The nanobody covered a largely hydrophobic surface of strands and loops, bordered by a C-terminal helix, on the target, annotated as fumarate hydratase class I, aerobic L(+)-tartrate dehydratase beta subunit. All structures and shifts in binding described here came from computation, not experiment.

Target sequence: MQKRITTPLTNECIEDLKAGDSVLLTGYIYTARDAAHKRLVELIEKGEELPFDINGQIIYYVGPTPAKEGMPIGSAGPTTSYRMDPYTPTLLEKGLKGMIGKGKRSLEVVESMKKNRAVYFAAIGGAAALTAKCVKESELVAYEDLGAEAIRKLYVEDLPLIVVIDAEGNNYYEIGQQEYKNSIK

Starting nanobody: QVQLQESGGGLVQAGGSLRLSCAASGSTFSIVAYGWYRQAPGKEREQVAGIFRNGITYYADSVKGRFTISRDNDTVYLQMNSLKPEDTAVYYCAALDLESLEDSGEYGYWGQGTQVTVSS

Predicted structure:
Amino acid sequence: MQKRITTPLTNECIEDLKAGDSVLLTGYIYTARDAAHKRLVELIEKGEELPFDINGQIIYYVGPTPAKEGMPIGSAGPTTSYRMDPYTPTLLEKGLKGMIGKGKRSLEVVESMKKNRAVYFAAIGGAAALTAKCVKESELVAYEDLGAEAIRKLYVEDLPLIVVIDAEGNNYYEIGQQEYKNSIK
Amino acid sequence: QVQLQESGGGLVQAGGSLRLSCAASGSTFSIVAYGWYRQAPGKEREQVAGIFRNGITYYADSVKGRFTISRDNDTVYLQMNSLKPEDTAVYYCAALDLESLEDSGEYGYWGQGTQVTVSS
Repeated sequence: MQKRITTPLTNECIEDLKAGDSVLLTGYIYTARDAAHKRLVELIEKGEELPFDINGQIIYYVGPTPAKEGMPIGSAGPTTSYRMDPYTPTLLEKGLKGMIGKGKRSLEVVESMKKNRAVYFAAIGGAAALTAKCVKESELVAYEDLGAEAIRKLYVEDLPLIVVIDAEGNNYYEIGQQEYKNSIK
Repeated sequence: QVQLQESGGGLVQAGGSLRLSCAASGSTFSIVAYGWYRQAPGKEREQVAGIFRNGITYYADSVKGRFTISRDNDTVYLQMNSLKPEDTAVYYCAALDLESLEDSGEYGYWGQGTQVTVSS
């Protein structure tokens, strides 16, 4: 089965995604790093509306550089996802369904992902120009004062991702390392 | 430790075809994706195609429909059809292992490159 996905992520799509799966994403996603996450959580704690509809959405943990003329964004690469862990369960409870980043997630985040049925992805190429070339549109949404770390809405086409943690809590970084160890004789 | 060796480059007339090969050796079990990149003089290196371990492929817009990436065990191929002068570049094979995926997402292993020249 070819794994092409779009946003907002549906429950059917999420339940079909398994740790280690490769997918191509076409659709809208949002950028936010730790400062933006803190502000989103503060709004939620005050009972105030978020600056975008978070239901079924994916947050990409990046602060892209300013776009060159004729480009939607400049270079984009993720920060270490662990920095967002303190805020992540709150956002998952509000309907966030996907996250794109690098590195590990805390046990608390994984448990929240299982409860709320969410998926964590890694992007191929990191900060590479391929990620920027997959981005076709960019719109400032919130927190312009954060500059590169403002929340932006991106339209991406065929963004290559690997499912790192699925909605059952299976972790590809752990499974893959186990398979490698088992292959050594 | 993974080593990548490209071959198959050369001079070809516009409209022609070439097939590039990349032989991977070493600890290849941990490789989650391979890619072909190119760099023309005075330009930034760009990915033209990639292939995941599960066989899913992806392409840059500029080569869709003309280039095909494939893999047979530890050999990765790039079939380049309907070549244009703007395809002239050094082509590099790259590999992404599980550790690099977690750490940065960036390709960690690179070949030395093979020259492709498309004459008009």

Residues are numbered sequentially along each chain, not by an antibody scheme. Initially, the binder's CDR1 loop lay against the helix around target Y180, CDR2 covered target S22, L24 and P160, and CDR3 reached target Y173 and the loops bearing G103 and G125. Each step altered the working design, the best nanobody up to that point.

With S30L+G105L, predicted affinity was essentially unchanged, and the starting sequence was kept. Binder L30 reached target Y180, where serine had made no stable contact. Binder L105 retained the backbone hydrogen bonds to target G125 and G126 and leaned on K102. Packing lost elsewhere, against target A122 and I124, may have offset these gains.

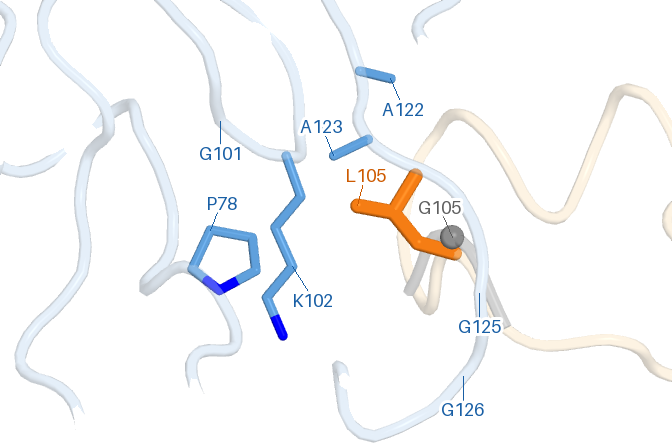
G105L near target K102, G125 and G126, with the old side chain gray, the new one orange and target residues blue. The close-ups each come from a single predicted structure, whose polar contacts are dashed; the text follows the consensus of the predictions, so the two can differ.

V32A+Y107P made the modelled interaction much weaker. Binder V32 had rested on target I162 and Y172, which the shorter alanine only grazed, and proline gave up the tyrosine's contact with target I124. Either loss of hydrophobic cover could have contributed.

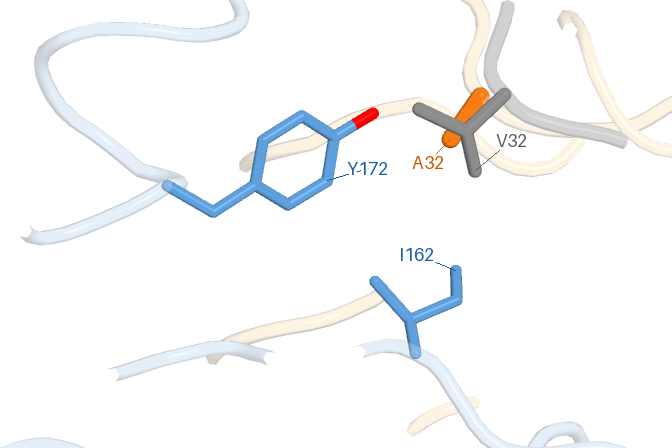
V32A beside target I162 and Y172.

The F29I+G105K variant was predicted to bind far more weakly. Binder F29 had lain against target E179, Y180 and S183, while binder G105 had bonded to the target backbone. The variant could not be placed reliably, so its contacts offered no explanation.

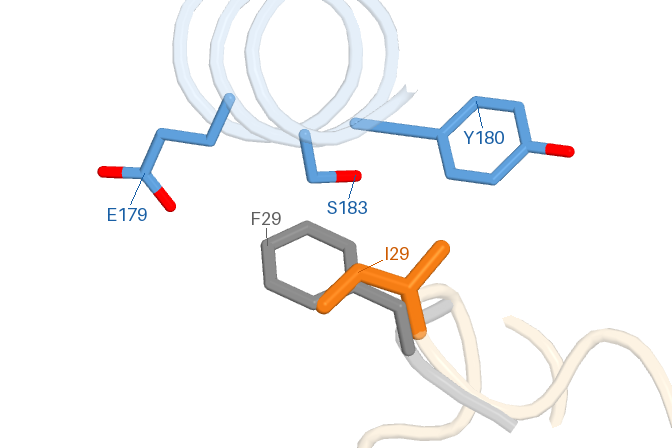
F29I, laid onto the earlier design's pose, with target E179, Y180 and S183.

After Y58F+L96I, the modelled interface improved, and this variant became the working design. Binder F58 kept the tyrosine's contacts with target L24 and P160 and added I124, from which binder residues 96 and 107 withdrew. A ring without a hydroxyl may suit this nonpolar patch, although neither change was tested alone.

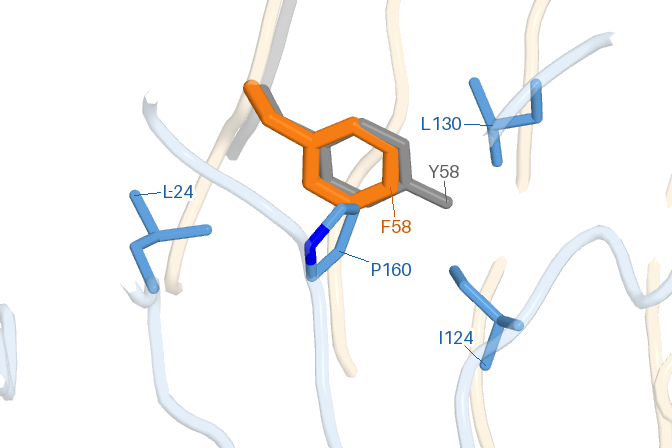
Y58F among target L24, I124, L130 and P160.

E102S+G105R sharply decreased predicted affinity. Binder E102 had formed a salt bridge with target K104 and a backbone hydrogen bond with target G103; serine preserved only the packing on target Y173. Binder R105 lost both of glycine's backbone partners. Together the changes probably removed the polar anchors of CDR3.

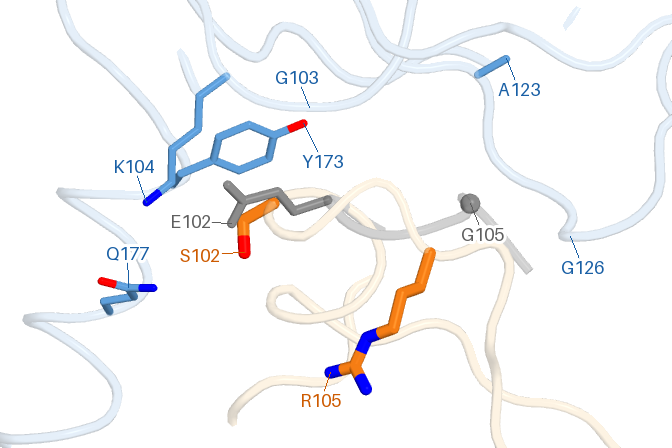
E102S+G105R with target G103, K104, G126 and Y173.

The next step, L101M+G105S, weakened the modelled interaction. Methionine kept the leucine's contacts and added target Y172, but binder S105 bonded to target G125 without G126, and binder F58 left target I124. The extra packing apparently could not make up for these losses.

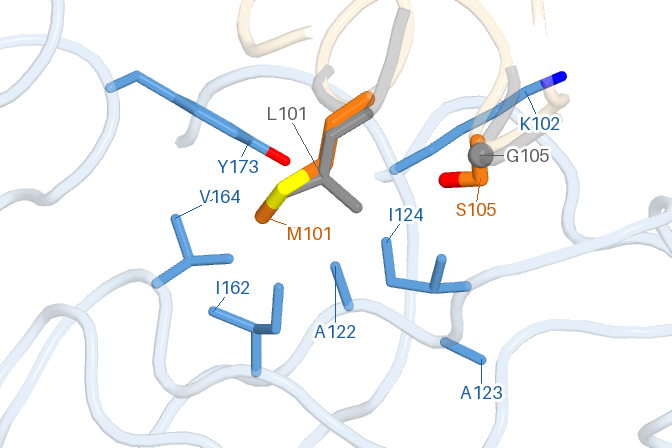
L101M+G105S near target A122, I124, I162 and Y173.

With S27G+Y107G, the modelled interface deteriorated greatly. Binder S27 had only brushed target Y180, whereas binder Y107 had rested on target G125. Two new glycines may have loosened the loops, but no dependable pose was available to support that idea.

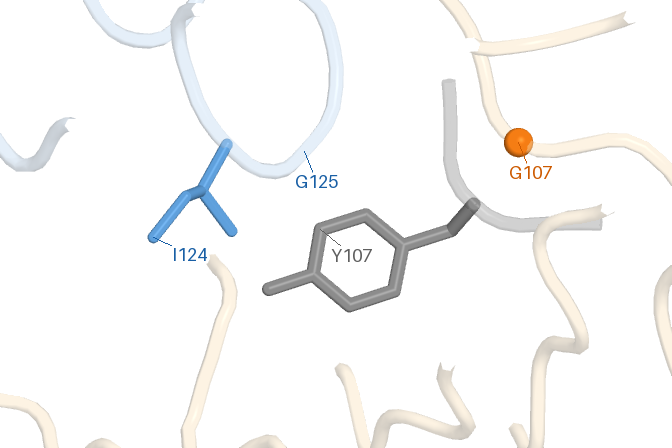
Y107G beside target I124 and G125.

R53K+I56L increased predicted affinity, and both changes were carried forward. Lysine gave up the arginine's hydrogen bond to target Y172. Binder L56 stayed on target Q2, S22 and L24 while trading K3 for V23, and binder Y107 replaced F58 against target I124. Leucine's branching may fit this strand better, and the lost hydrogen bond appeared dispensable.

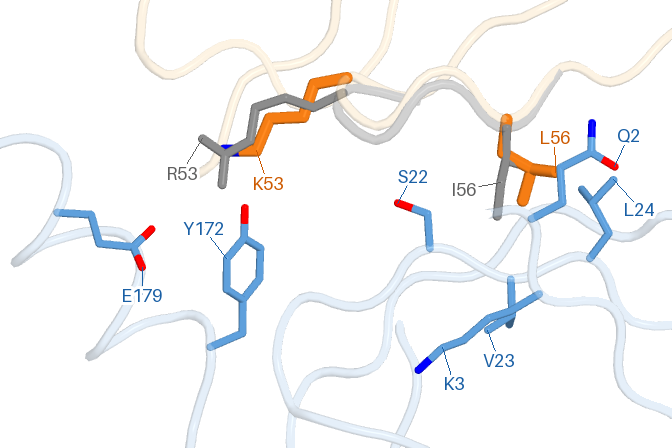
R53K+I56L with target Q2, S22, V23, L24 and Y172.

The S30L+N54D variant was predicted to bind more tightly and became the working design. Binder N54 had scarcely reached target M1 and S22, whereas aspartate hydrogen-bonded to S22. Binder L30 lay on target Y180, as serine by then also had, but offered more nonpolar surface. Since S30L had earlier been part of a neutral pair, the new bond was a plausible, though unproven, source of the gain.

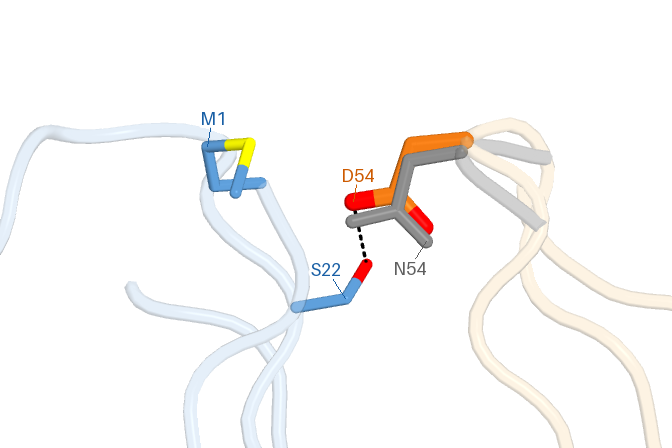
N54D next to target M1 and S22.

D54T+D103G left the modelled interaction about as strong as before and was not adopted. Threonine kept the hydrogen bond to target S22, packed against it and added a backbone hydrogen bond with target Q2, suggesting that a charge was unnecessary here. Binder residue 103 remained marginal to target K102, and the salt bridge from binder E44 to target K68 disappeared.

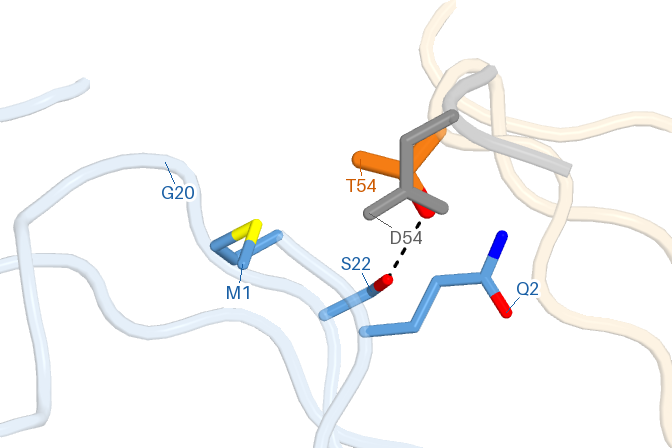
D54T with target M1, Q2, G20 and S22.

Predicted affinity decreased steeply with F29T+I96F. Threonine held target Y180 but lost E179 and S183. Binder F96 extended from target I124 onto G125, while binder G105 lost its bond to that glycine and binder L101 left target A122 and I162. The bulky ring may have displaced neighboring parts of CDR3.

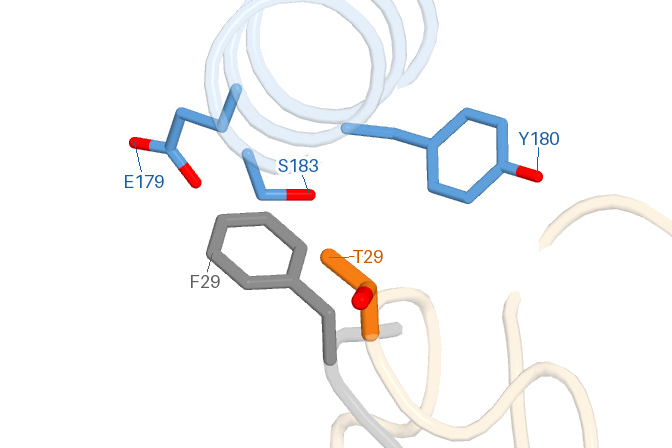
F29T facing target E179, Y180 and S183.

F29V+D54G gave a weaker modelled interaction. Of the phenylalanine's partners, valine retained only target Y180. Glycine, lacking a side chain, lost the hydrogen bond to target S22, and new backbone bonds from binder G54 and L56 to target Q2 seemingly did not compensate.

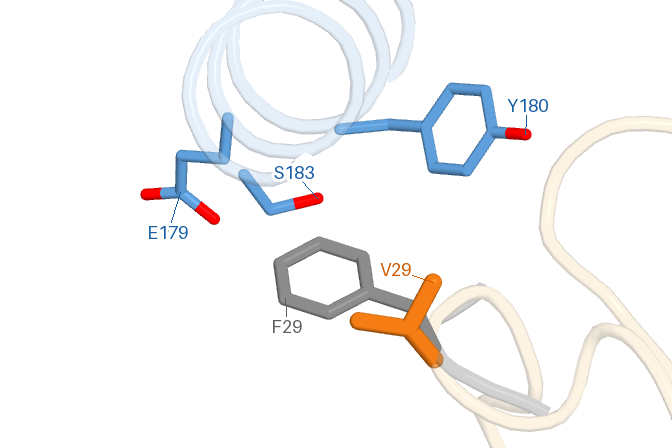
F29V alongside target E179, Y180 and S183.

The modelled interface deteriorated with A33P+D54G. Proline settled against target I124, which alanine had only skimmed, but glycine again lost the bond to target S22. Binder V32 and F52 also left target Y172 and L161, respectively, so altered loop shapes may have shared the cost.

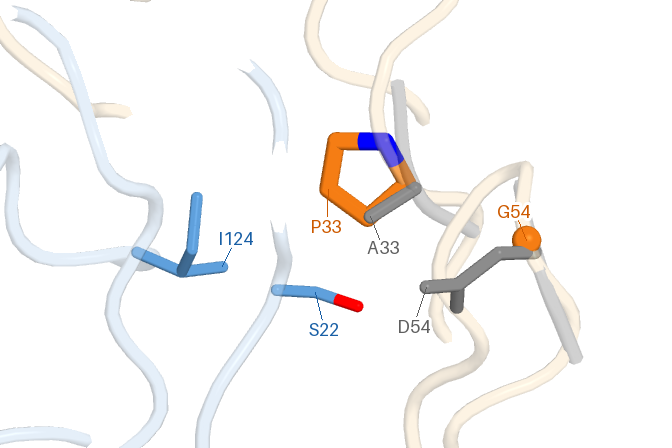
A33P+D54G with target S22 and I124.

F29L+S100D made no appreciable difference to predicted affinity, and the working design stood. Binder residue 100 had no lasting target contact before or after. Leucine kept only target Y180, as threonine and valine had, so losing E179 and S183 was unlikely to explain those earlier declines by itself.

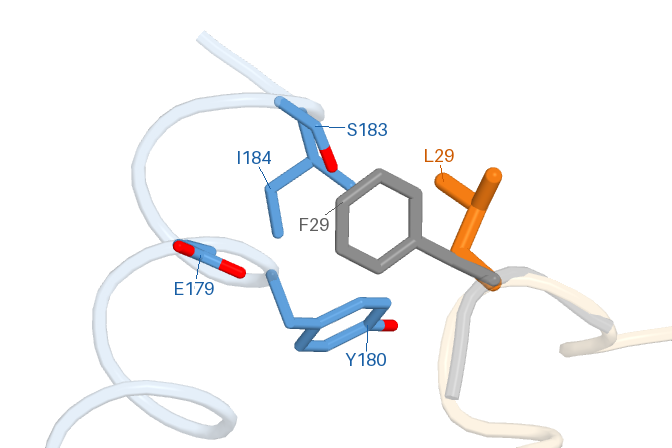
F29L near target E179, Y180, S183 and I184.

With F29N+L101I, the nanobody was predicted to bind more weakly. Asparagine left target E179, stayed on Y180 and hydrogen-bonded to S183. Isoleucine exchanged target A122, I162 and Y173 for I124, perhaps because branching nearer the backbone fitted that hydrophobic site poorly. The two effects could not be separated.

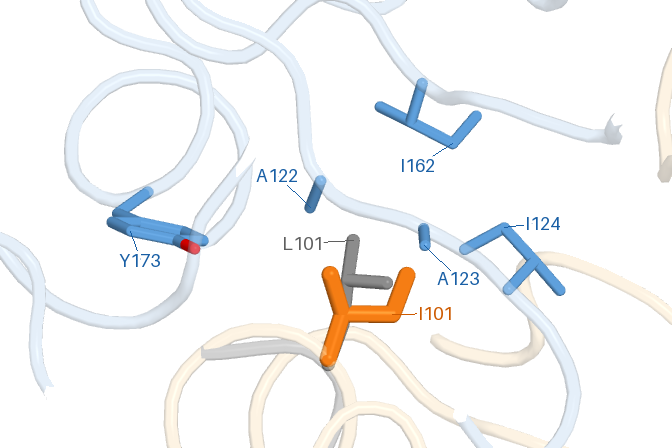
L101I among target A122, I124, I162 and Y173.

L30F+D54G greatly weakened the modelled interaction. Binder residue 30 moved from target Y180 to Y173 and G176, and glycine swapped the bond to target S22 for a backbone bond to Q2. Although binder K53 gained a backbone bond with target S22, binder F29 and F52 both lost packing, suggesting that the larger ring shifted the loops.

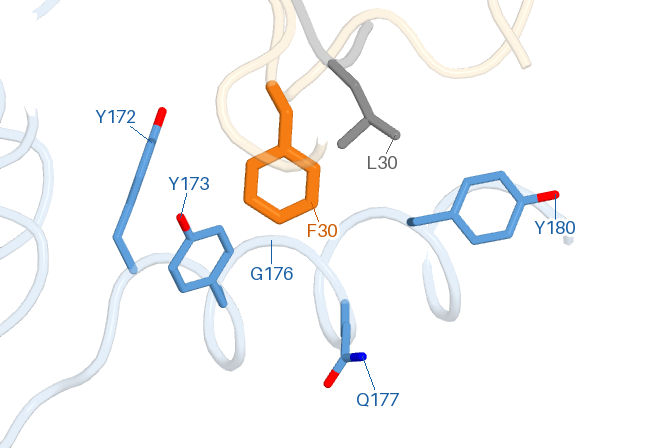
L30F with target Y173, G176 and Y180.

The best design overall carried S30L+R53K+N54D+I56L+Y58F+L96I. It was predicted to bind far more tightly than the starting nanobody, with a confidently modelled interface.

Final nanobody: QVQLQESGGGLVQAGGSLRLSCAASGSTFLIVAYGWYRQAPGKEREQVAGIFKDGLTFYADSVKGRFTISRDNDTVYLQMNSLKPEDTAVYYCAAIDLESLEDSGEYGYWGQGTQVTVSS

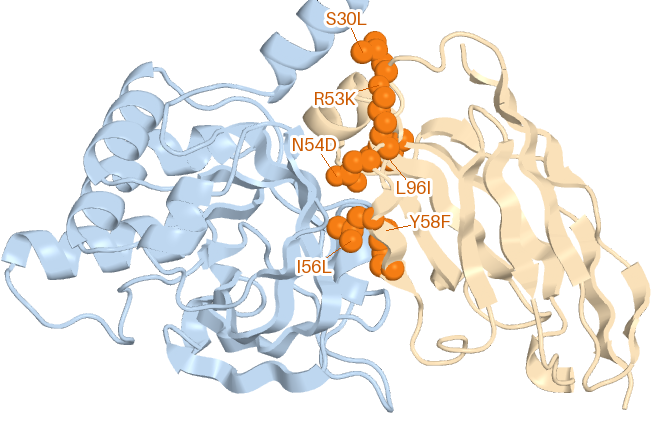
The whole final complex, with the target pale blue, the binder pale orange and side chains that differ from the start as orange spheres.

Overall, the predictions favored close hydrophobic cover held in place by polar bonds. On the target helix, this meant phenylalanine or leucine at binder position 29 and leucine at 30, alongside the unvaried L98. Over the strands and adjoining loop, it meant binder V32, F52, L56, F58, I96, L101 and Y107. The favored polar features were aspartate or threonine at binder position 54 facing target S22, binder E102 paired with target G103 and K104, and a residue at binder position 105, such as glycine, whose backbone bonded to both target G125 and G126. Salt bridges from binder framework residues E44, D61 and K64 were present but never varied.

Because changes came in pairs, the warnings remained tentative. The predictions disfavored binders with glycine at 54, small or beta-branched residues at 29, aromatic rings at 30 or 96, replacements of V32, L101 or Y107, or changes that broke the backbone pairing between CDR3 and the target loops.